The target is a MerR-type helix-turn-helix domain-containing protein from Entotheonella, and the sequence used may represent only one domain of it. The site is a largely helical surface where aliphatic side chains lie among charged and polar ones.

Target sequence: MLSDDHPSFTISTIASILDIHPQTLRLYERRGFVTPARSKGNNRMYSWRDVQTIRLIVYLTRERGVNLAGVELILGTQRKIDALQHDIERLRQRIIEYAQRTVAVPQATRAVAKIGARALVKVQAPSP

The starting design is a 76-residue minibinder with two helices joined by a loop: MKNKSLSFLEWLLKLLEYFGEKYKEKEKSIFEDFITDGISPSEFVKAFDKLEKELEKALKEFEKAFDNFPKADREE

Folding the sequences together gives this model.
Amino acid sequence: MLSDDHPSFTISTIASILDIHPQTLRLYERRGFVTPARSKGNNRMYSWRDVQTIRLIVYLTRERGVNLAGVELILGTQRKIDALQHDIERLRQRIIEYAQRTVAVPQATRAVAKIGARALVKVQAPSP
Amino acid sequence: MKNKSLSFLEWLLKLLEYFGEKYKEKEKSIFEDFITDGISPSEFVKAFDKLEKELEKALKEFEKAFDNFPKADREE
């Protein structure tokens, strides 16, 4: 469930796979584009999500000619979107929890009373 | 079971999901324009700031609708 964020790759592995110089990866870290974890030996360890971010940076710079200022703007919007998605999810949870409290107290009582007053005399109880 | 409160909350959840999806499509369009050099970095920032502000404002309206809904009718 969190495997995409698990630190898995060394700087040398990423540099080789993506055909970029390790100094370029250090520049990306310095610019805040990626924030790799550190191993016990204090070596940079990149997650799969970090690799995907680096691949995007390489694509934008090499294939589309986007400079690093443009890359910074694109990655910045991803962070803003993530923050807004978290806010949306928190609101959804508040609404769900409120609905559950409302159903558990007044509707459960009303449904039981209605069944007891009419349905249980001659009608089988509804399944759920 | 007559539950206008629950129907409203379900409607609000669906509307919030729809709004989130529309926002994502607009963002994707802005990214595509920027990547293909259809807009400048300055134009990208302005377009994104506008969309972000619209989303924040709409999210606040969703929160307000939820906060004002049935708490005025229900007392604990």
């Amino acid at each position: 469930m969190l495997s995409d964020d698990h630190p898995s790759f060394t700087i040398s592995t990423i540099a080789s796979i993506l055909d970029i110089h390790p100094q370029t990866l250090r520049l990306y870290e310095r610019r805040g584009f990626v924030t790799p974890a550190r191993s016990k030996g204090n070596n940079r360890m990149y997650s799969w999500r970090d690799v995907q971010t680096i691949r995007l940076i390489v694509y934008l710079t090499r294939e589309r000619g986007v400079n690093l200022a443009g890359v910074e703007l694109i990655l910045g919007t991803q962070r803003k979107i993530d923050a807004l998605q978290h806010d949306i999810e928190r609101l959804r949870q508040r609404i769900i929890e409120y609905a559950q409290r409302t159903v558990a107290v007044p509707q459960a009582t009303r449904a039981v009373a209605k069944i007891g007053a009419r349905a249980l005399v001659k009608v089988q109880a509804p399944s759920p | 079971m007559k539950n206008k409160s629950l129907s409203f909350l379900e409607w609000l959840l669906k509307l919030l999901e729809y709004f989130g999806e529309k926002y994502k499509e607009k963002e994707k369009s802005i990214f595509e324009d920027f990547i293909t050099d259809g807009i400048s970095p300055s134009e990208f920032v302005k377009a994104f700031d506008k969309l972000e502000k619209e989303l924040e404002k709409a999210l606040k309206e969703f929160e307000k609708a939820f906060d004002n809904f049935p708490k005025a009718d229900r007392e604990e």

All structures and outcomes here are computed, and none has been measured in the laboratory. Each mutant is compared with the parent, the best design up to that point. Mutations always refer to the binder.

## Mutant 1

Met1 to Val, Leu9 to Gln and Leu12 to Ile together give what is expected to be a weaker binder. In the parent's first helix, Leu9 rests against target Ile95, Tyr98 and Ala99, and Leu12 against Ile95; Met1 makes no lasting contact. The mutant cannot be placed reliably. Polar glutamine may suit this hydrophobic patch poorly, but its effect is not isolated.

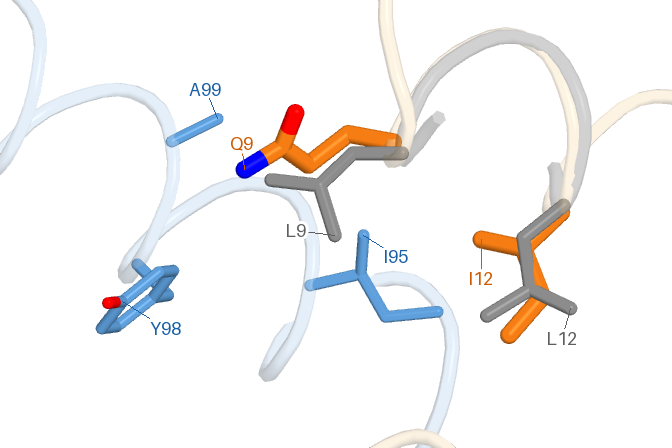
Leu9 to Gln and Leu12 to Ile overlaid near target Ile95, Tyr98 and Ala99, with old side chains gray, new ones orange and target residues blue. Dashes in these pictures mark polar contacts in a single prediction; some don't hold up in repeat predictions, and the text doesn't count them.

## Mutant 2

Combining Phe31 to Val, Phe34 to Val, Phe44 to Leu and Val45 to Asp is expected to weaken binding. All three phenylalanines, drawn from both helices, meet target Ile74, while Val45 grazes target Leu73. No dependable arrangement emerges, perhaps because the mutations shrink this nonpolar cluster and put a charge beside it.

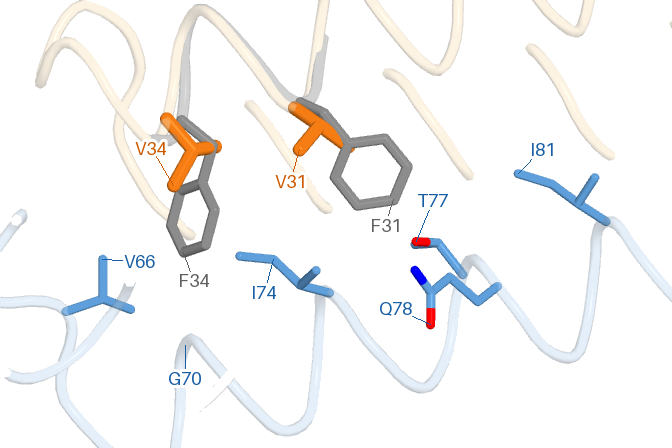
Phe31 to Val and Phe34 to Val overlaid near target Gly70, Ile74 and Thr77.

## Mutant 3

With Phe31 to Tyr, the design is expected to be a stronger binder. The ring keeps its contact with target Ile74, adds Gln78, and now hydrogen-bonds to Thr77 and the Gln78 backbone. Tyrosine's hydroxyl seems to suit this boundary between nonpolar and polar surface. The binder also shifts, pairing its Glu32 with target Arg64. This mutant becomes the parent.

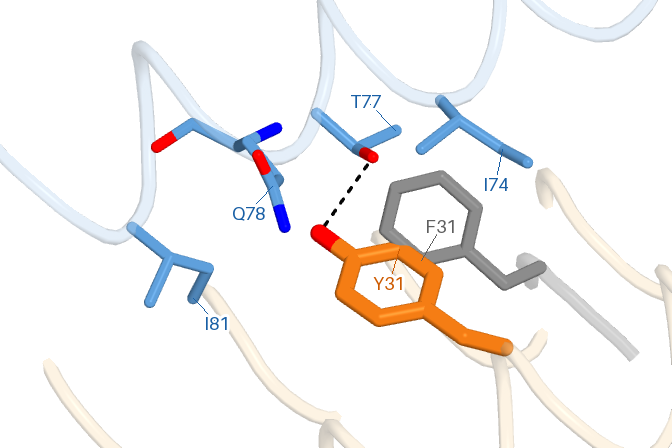
Phe31 to Tyr beside target Ile74, Thr77, Gln78 and Ile81.

## Mutant 4

Leu59 to Lys, in the second helix, yields an expected weaker binder. Leucine lies against target Asp87 and Ile88. Lysine forms a salt bridge with Asp87 but leaves Ile88, and as the binder moves, its Phe66 loses target Leu91. The charge pair apparently does not repay the lost hydrophobic packing.

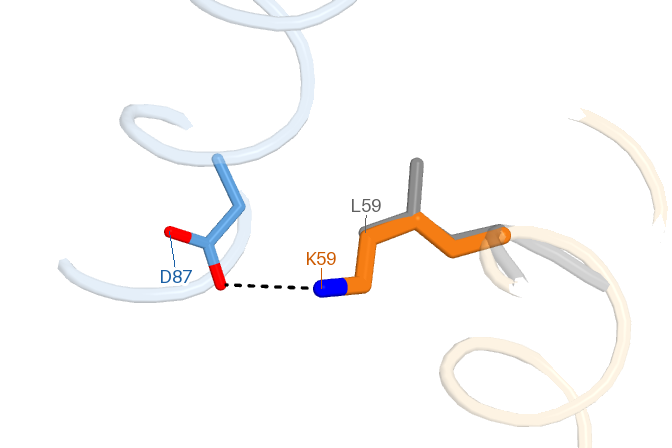
Leu59 to Lys overlaid beside target Asp87.

## Mutant 5

A weaker binder is also expected from Glu75 to Ala. Neither side chain, near the binder's C-terminus, touches the target consistently, so local contacts offer no explanation. The binder does reposition, costing its Tyr31 the contacts with target Ile74 and Thr77 and bringing its Glu27 near the like-charged target Asp82.

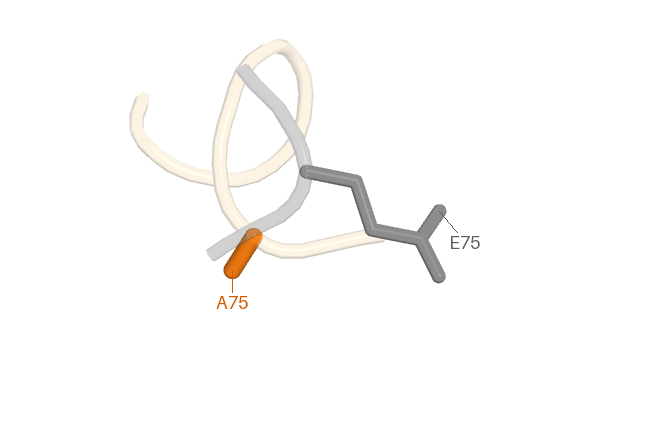
Glu75 to Ala in overlay, with no target residue close enough to draw.

## Mutant 6

Phe66 to Tyr is expected to make a weaker binder. In the parent, this second-helix ring nestles among target Leu91, Arg94, Ile95 and Tyr98; the mutant has no trustworthy placement. The added hydroxyl may be hard to accommodate in these largely nonpolar surroundings.

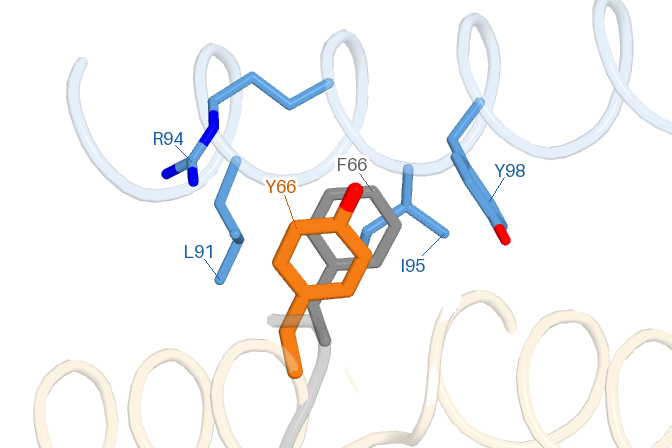
Phe66 to Tyr among target Leu91, Arg94, Ile95 and Tyr98.

## Mutant 7

Arg74 to Phe lowers the expected binding strength. Arginine has no regular partner, whereas phenylalanine reaches target Val105. However, the binder shifts: its Tyr31 loses target Ile74 and Thr77, and its Glu32 loses target Arg64. These losses may outweigh the new peripheral contact.

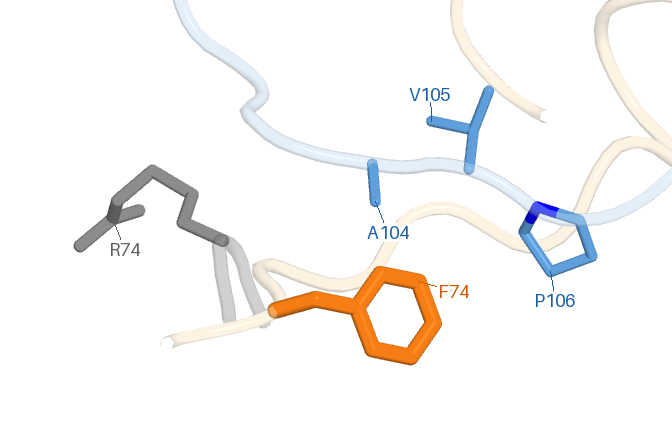
Arg74 to Phe overlaid near target Ala104, Val105 and Pro106.

## Mutant 8

The charge reversal Glu56 to Lys is expected to give a weaker binder. Glutamate leans on target Leu84 from the second helix, and the mutant's position is uncertain. Repulsion from target Lys80 is conceivable, but the known contact does not explain the result.

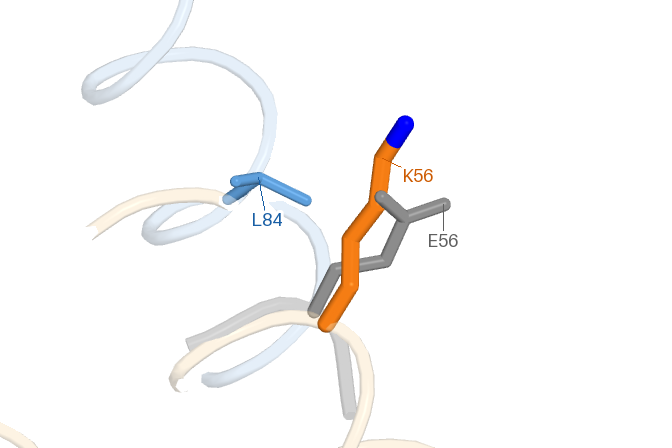
Glu56 to Lys overlaid beside target Leu84.

## Mutant 9

Leu13 to Ile, Ile35 to Tyr and Asp73 to Met produce what is expected to be a far weaker binder. In the parent, Leu13 contacts target Arg92, Ile95 and Ile96, Ile35 sits among target Leu60, Arg64, Val66 and Ile74, and Asp73 has no stable partner. Two packing sites change shape at once, and without a reliable model no single mutation can be blamed.

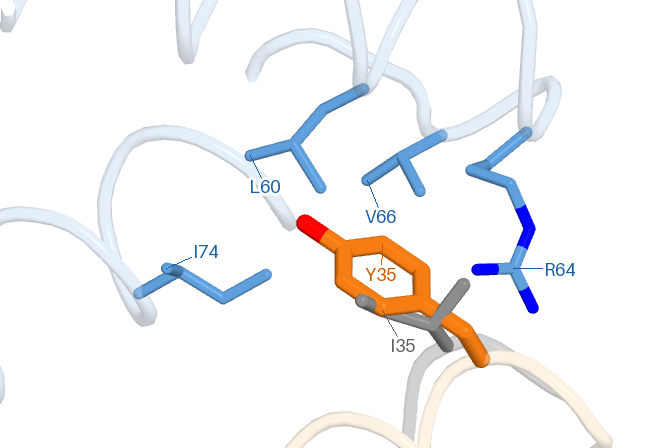
Ile35 to Tyr overlaid among target Leu60, Arg64, Val66 and Ile74.

## Mutant 10

Leu13 to Phe, Glu27 to Asn, Ile35 to Tyr and Pro70 to Val are together expected to make a stronger binder. Phe13 keeps target Arg92 and Ile96 but gives up Ile95. Asn27 removes a negative charge and only brushes target Gln78 and Ile81. Tyr35 moves to target Leu56 and Tyr59, and Val70, more compatible with a helix than proline, packs against target Tyr98.

In the shifted complex, binder Glu17 gains a salt bridge to target Arg92, while binder Tyr31 trades target Ile74 and Thr77 for Leu56. Credit cannot be divided, but Tyr35 is evidently tolerated in this combination. All four mutations carry forward.

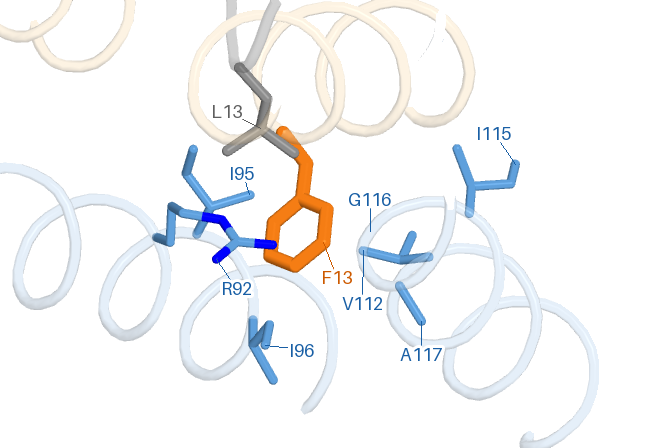
Leu13 to Phe near target Arg92, Ile95 and Ile96.

## Mutant 11

A far weaker binder is expected when Glu17 to Pro, Tyr31 to Arg, Phe66 to Leu and Asp73 to Glu are combined. The parent's Glu17 pairs with target Arg92, Tyr31 and Asp73 hydrogen-bond to target Gln78 and Tyr98 respectively, and Phe66 occupies its nonpolar niche. The mutant finds no convincing placement. Proline may disrupt the first helix, though losing either ring could also matter.

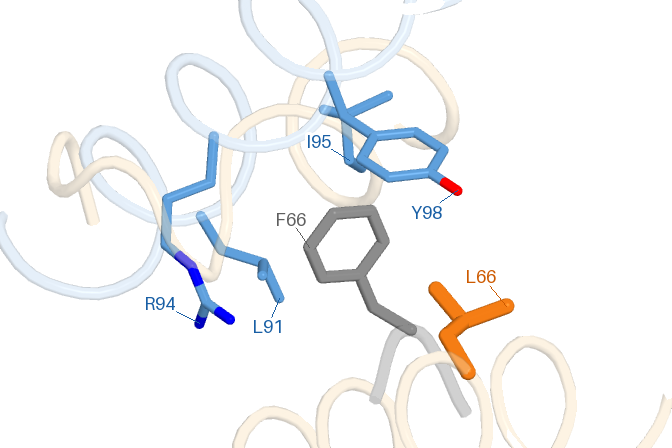
Phe66 to Leu overlaid among target Leu91, Arg94, Ile95 and Tyr98.

## Mutant 12

With Tyr18 to Leu, Lys24 to Thr, Ile39 to Gln and Phe44 to Glu, the design is expected to be a far weaker binder. Tyr18 and Lys24 hardly engage the target, and loop residue Ile39 bonds to target Arg64 through a backbone hydrogen bond. Phe44 covers target Ile74, making a charge there a plausible, unproven reason why no reliable complex is modelled.

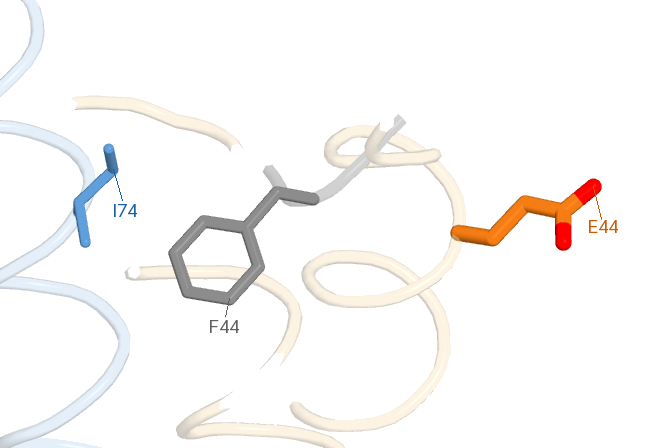
Phe44 to Glu overlaid beside target Ile74.

## Mutant 13

Phe13 to Ile, Glu17 to Asp and Tyr23 to Ala give an expected stronger binder. Ile13 leaves target Arg92 and regains Ile95 alongside Ile96, an aliphatic match. The shorter Asp17 preserves the salt bridge to target Arg92, and Ala23, like the tyrosine, only skims target Gln85. Their contributions are not separable, but Ile13, also present in mutant 9, is not unfavorable in every setting. This is the new parent.

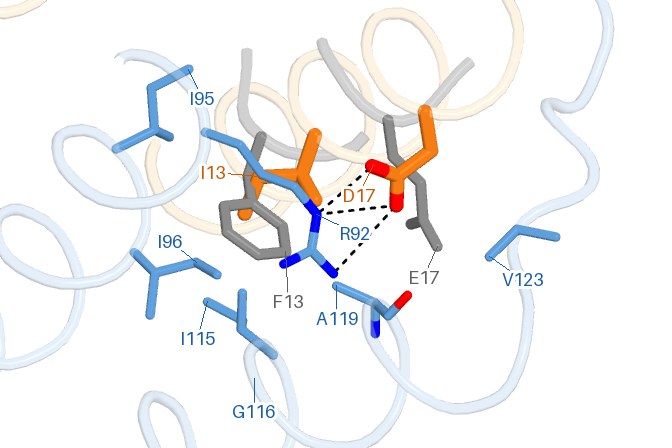
Phe13 to Ile and Glu17 to Asp near target Arg92, Ile95 and Ile96.

## Mutant 14

Phe66 to Gln alone is expected to make a far weaker binder. The ring's packing against target Leu91, Arg94, Ile95 and Tyr98 gives way to an uncertain complex. Taken with the tyrosine and leucine variants, this suggests that the niche prefers a large, wholly nonpolar ring.

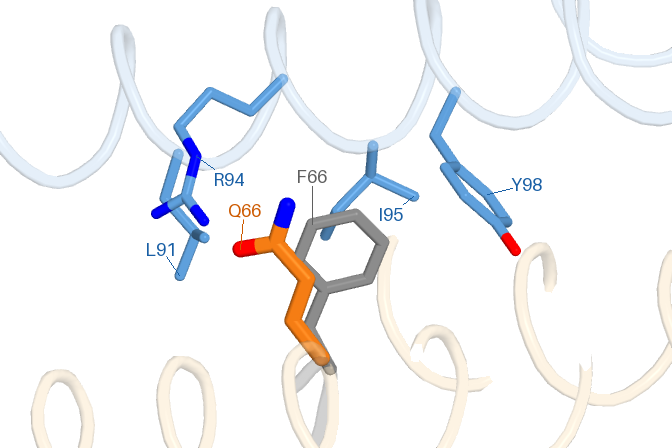
Phe66 to Gln overlaid among target Leu91, Arg94, Ile95 and Tyr98.

## Mutant 15

After Phe48 to Leu, the design is expected to be a stronger binder. This second-helix position keeps target Ile81 but releases Gln78, and binder Leu16 loses target Ile88. Lost contacts do not explain a gain, although the smaller side chain may fit more easily between the helices. Leu48 is retained.

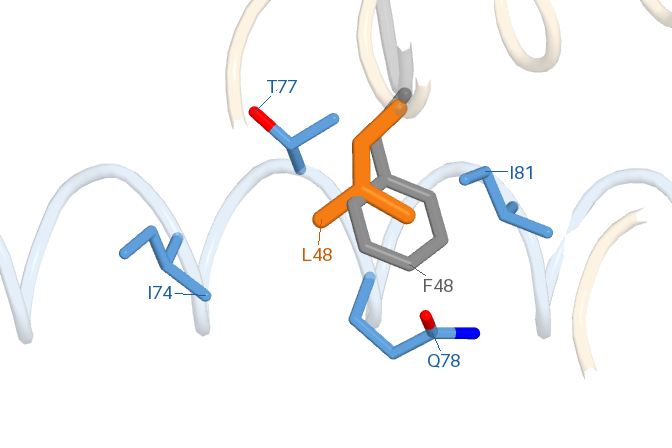
Phe48 to Leu near target Ile74, Thr77, Gln78 and Ile81.

## Mutant 16

Tyr18 to Ser, Asn27 to Glu, Pro41 to Val and Glu52 to Ala leave expected binding essentially unchanged. Position 18 stays clear of the target, and Val41 keeps proline's contacts with target Arg64 and Val66. Glu27 exchanges a hydrogen bond to target Gln78 for one to Gln85 but approaches Asp82. Ala52 loses target Lys80, which instead pairs with binder Glu56. Gains and losses may cancel, and the parent stands.

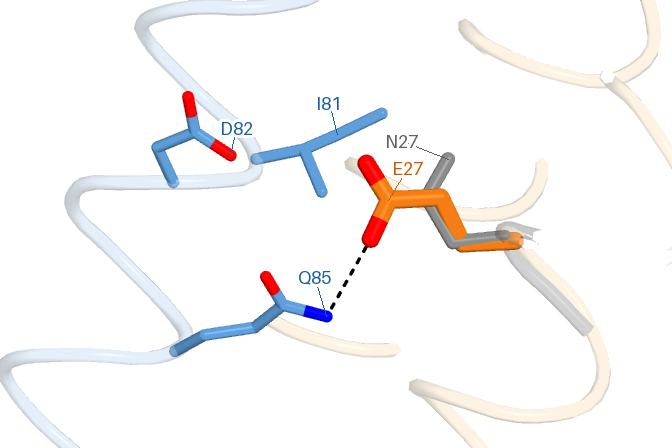
Asn27 to Glu overlaid near target Ile81, Asp82 and Gln85.

## What the predictions favor

The best design is mutant 15, which has a confidently modelled interface and is expected to be a far stronger binder than the starting design: MKNKSLSFLEWLIKLLDYFGEKAKEKNKSIYEDFYTDGISPSEFVKALDKLEKELEKALKEFEKAFDNFVKADREE

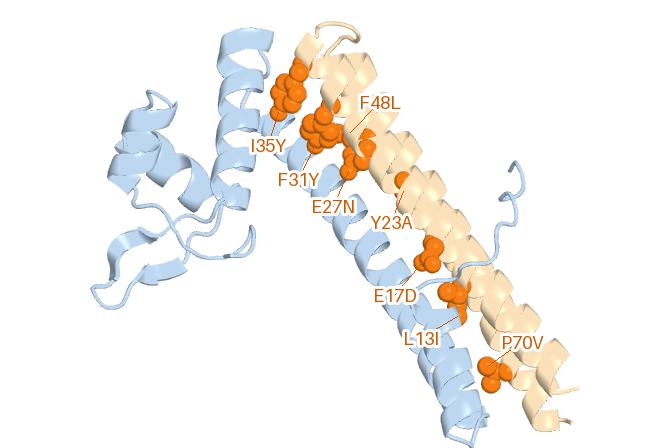
The final complex, with the target pale blue, the binder pale orange and side chains that differ from the start as orange spheres.

The predictions favor a long hydrophobic face with polar partners along its edges. Single mutations support phenylalanine at binder position 66, against target Leu91, Arg94, Ile95 and Tyr98; leucine at 59, against target Ile88; leucine at 48, against target Ile81; tyrosine at 31, hydrogen-bonding to target Gln78; and glutamate over lysine at 56.

Combined mutations give less direct support for aliphatic residues at binder positions 9, 12 and 13 around target Ile95, aromatic rings at 34 and 35 by target Tyr59, and phenylalanine at 44 over target Ile74. Binder aspartates at 17, 37 and 67 complement target Arg92, Arg64 and Arg94, respectively.

The models disfavor polar groups at binder position 66, trading hydrophobic packing for a salt bridge at 59, and possibly charge against target Ile74. Even binder positions 74 and 75, outside the interface, call for caution, since mutating either shifts the complex and weakens predicted binding.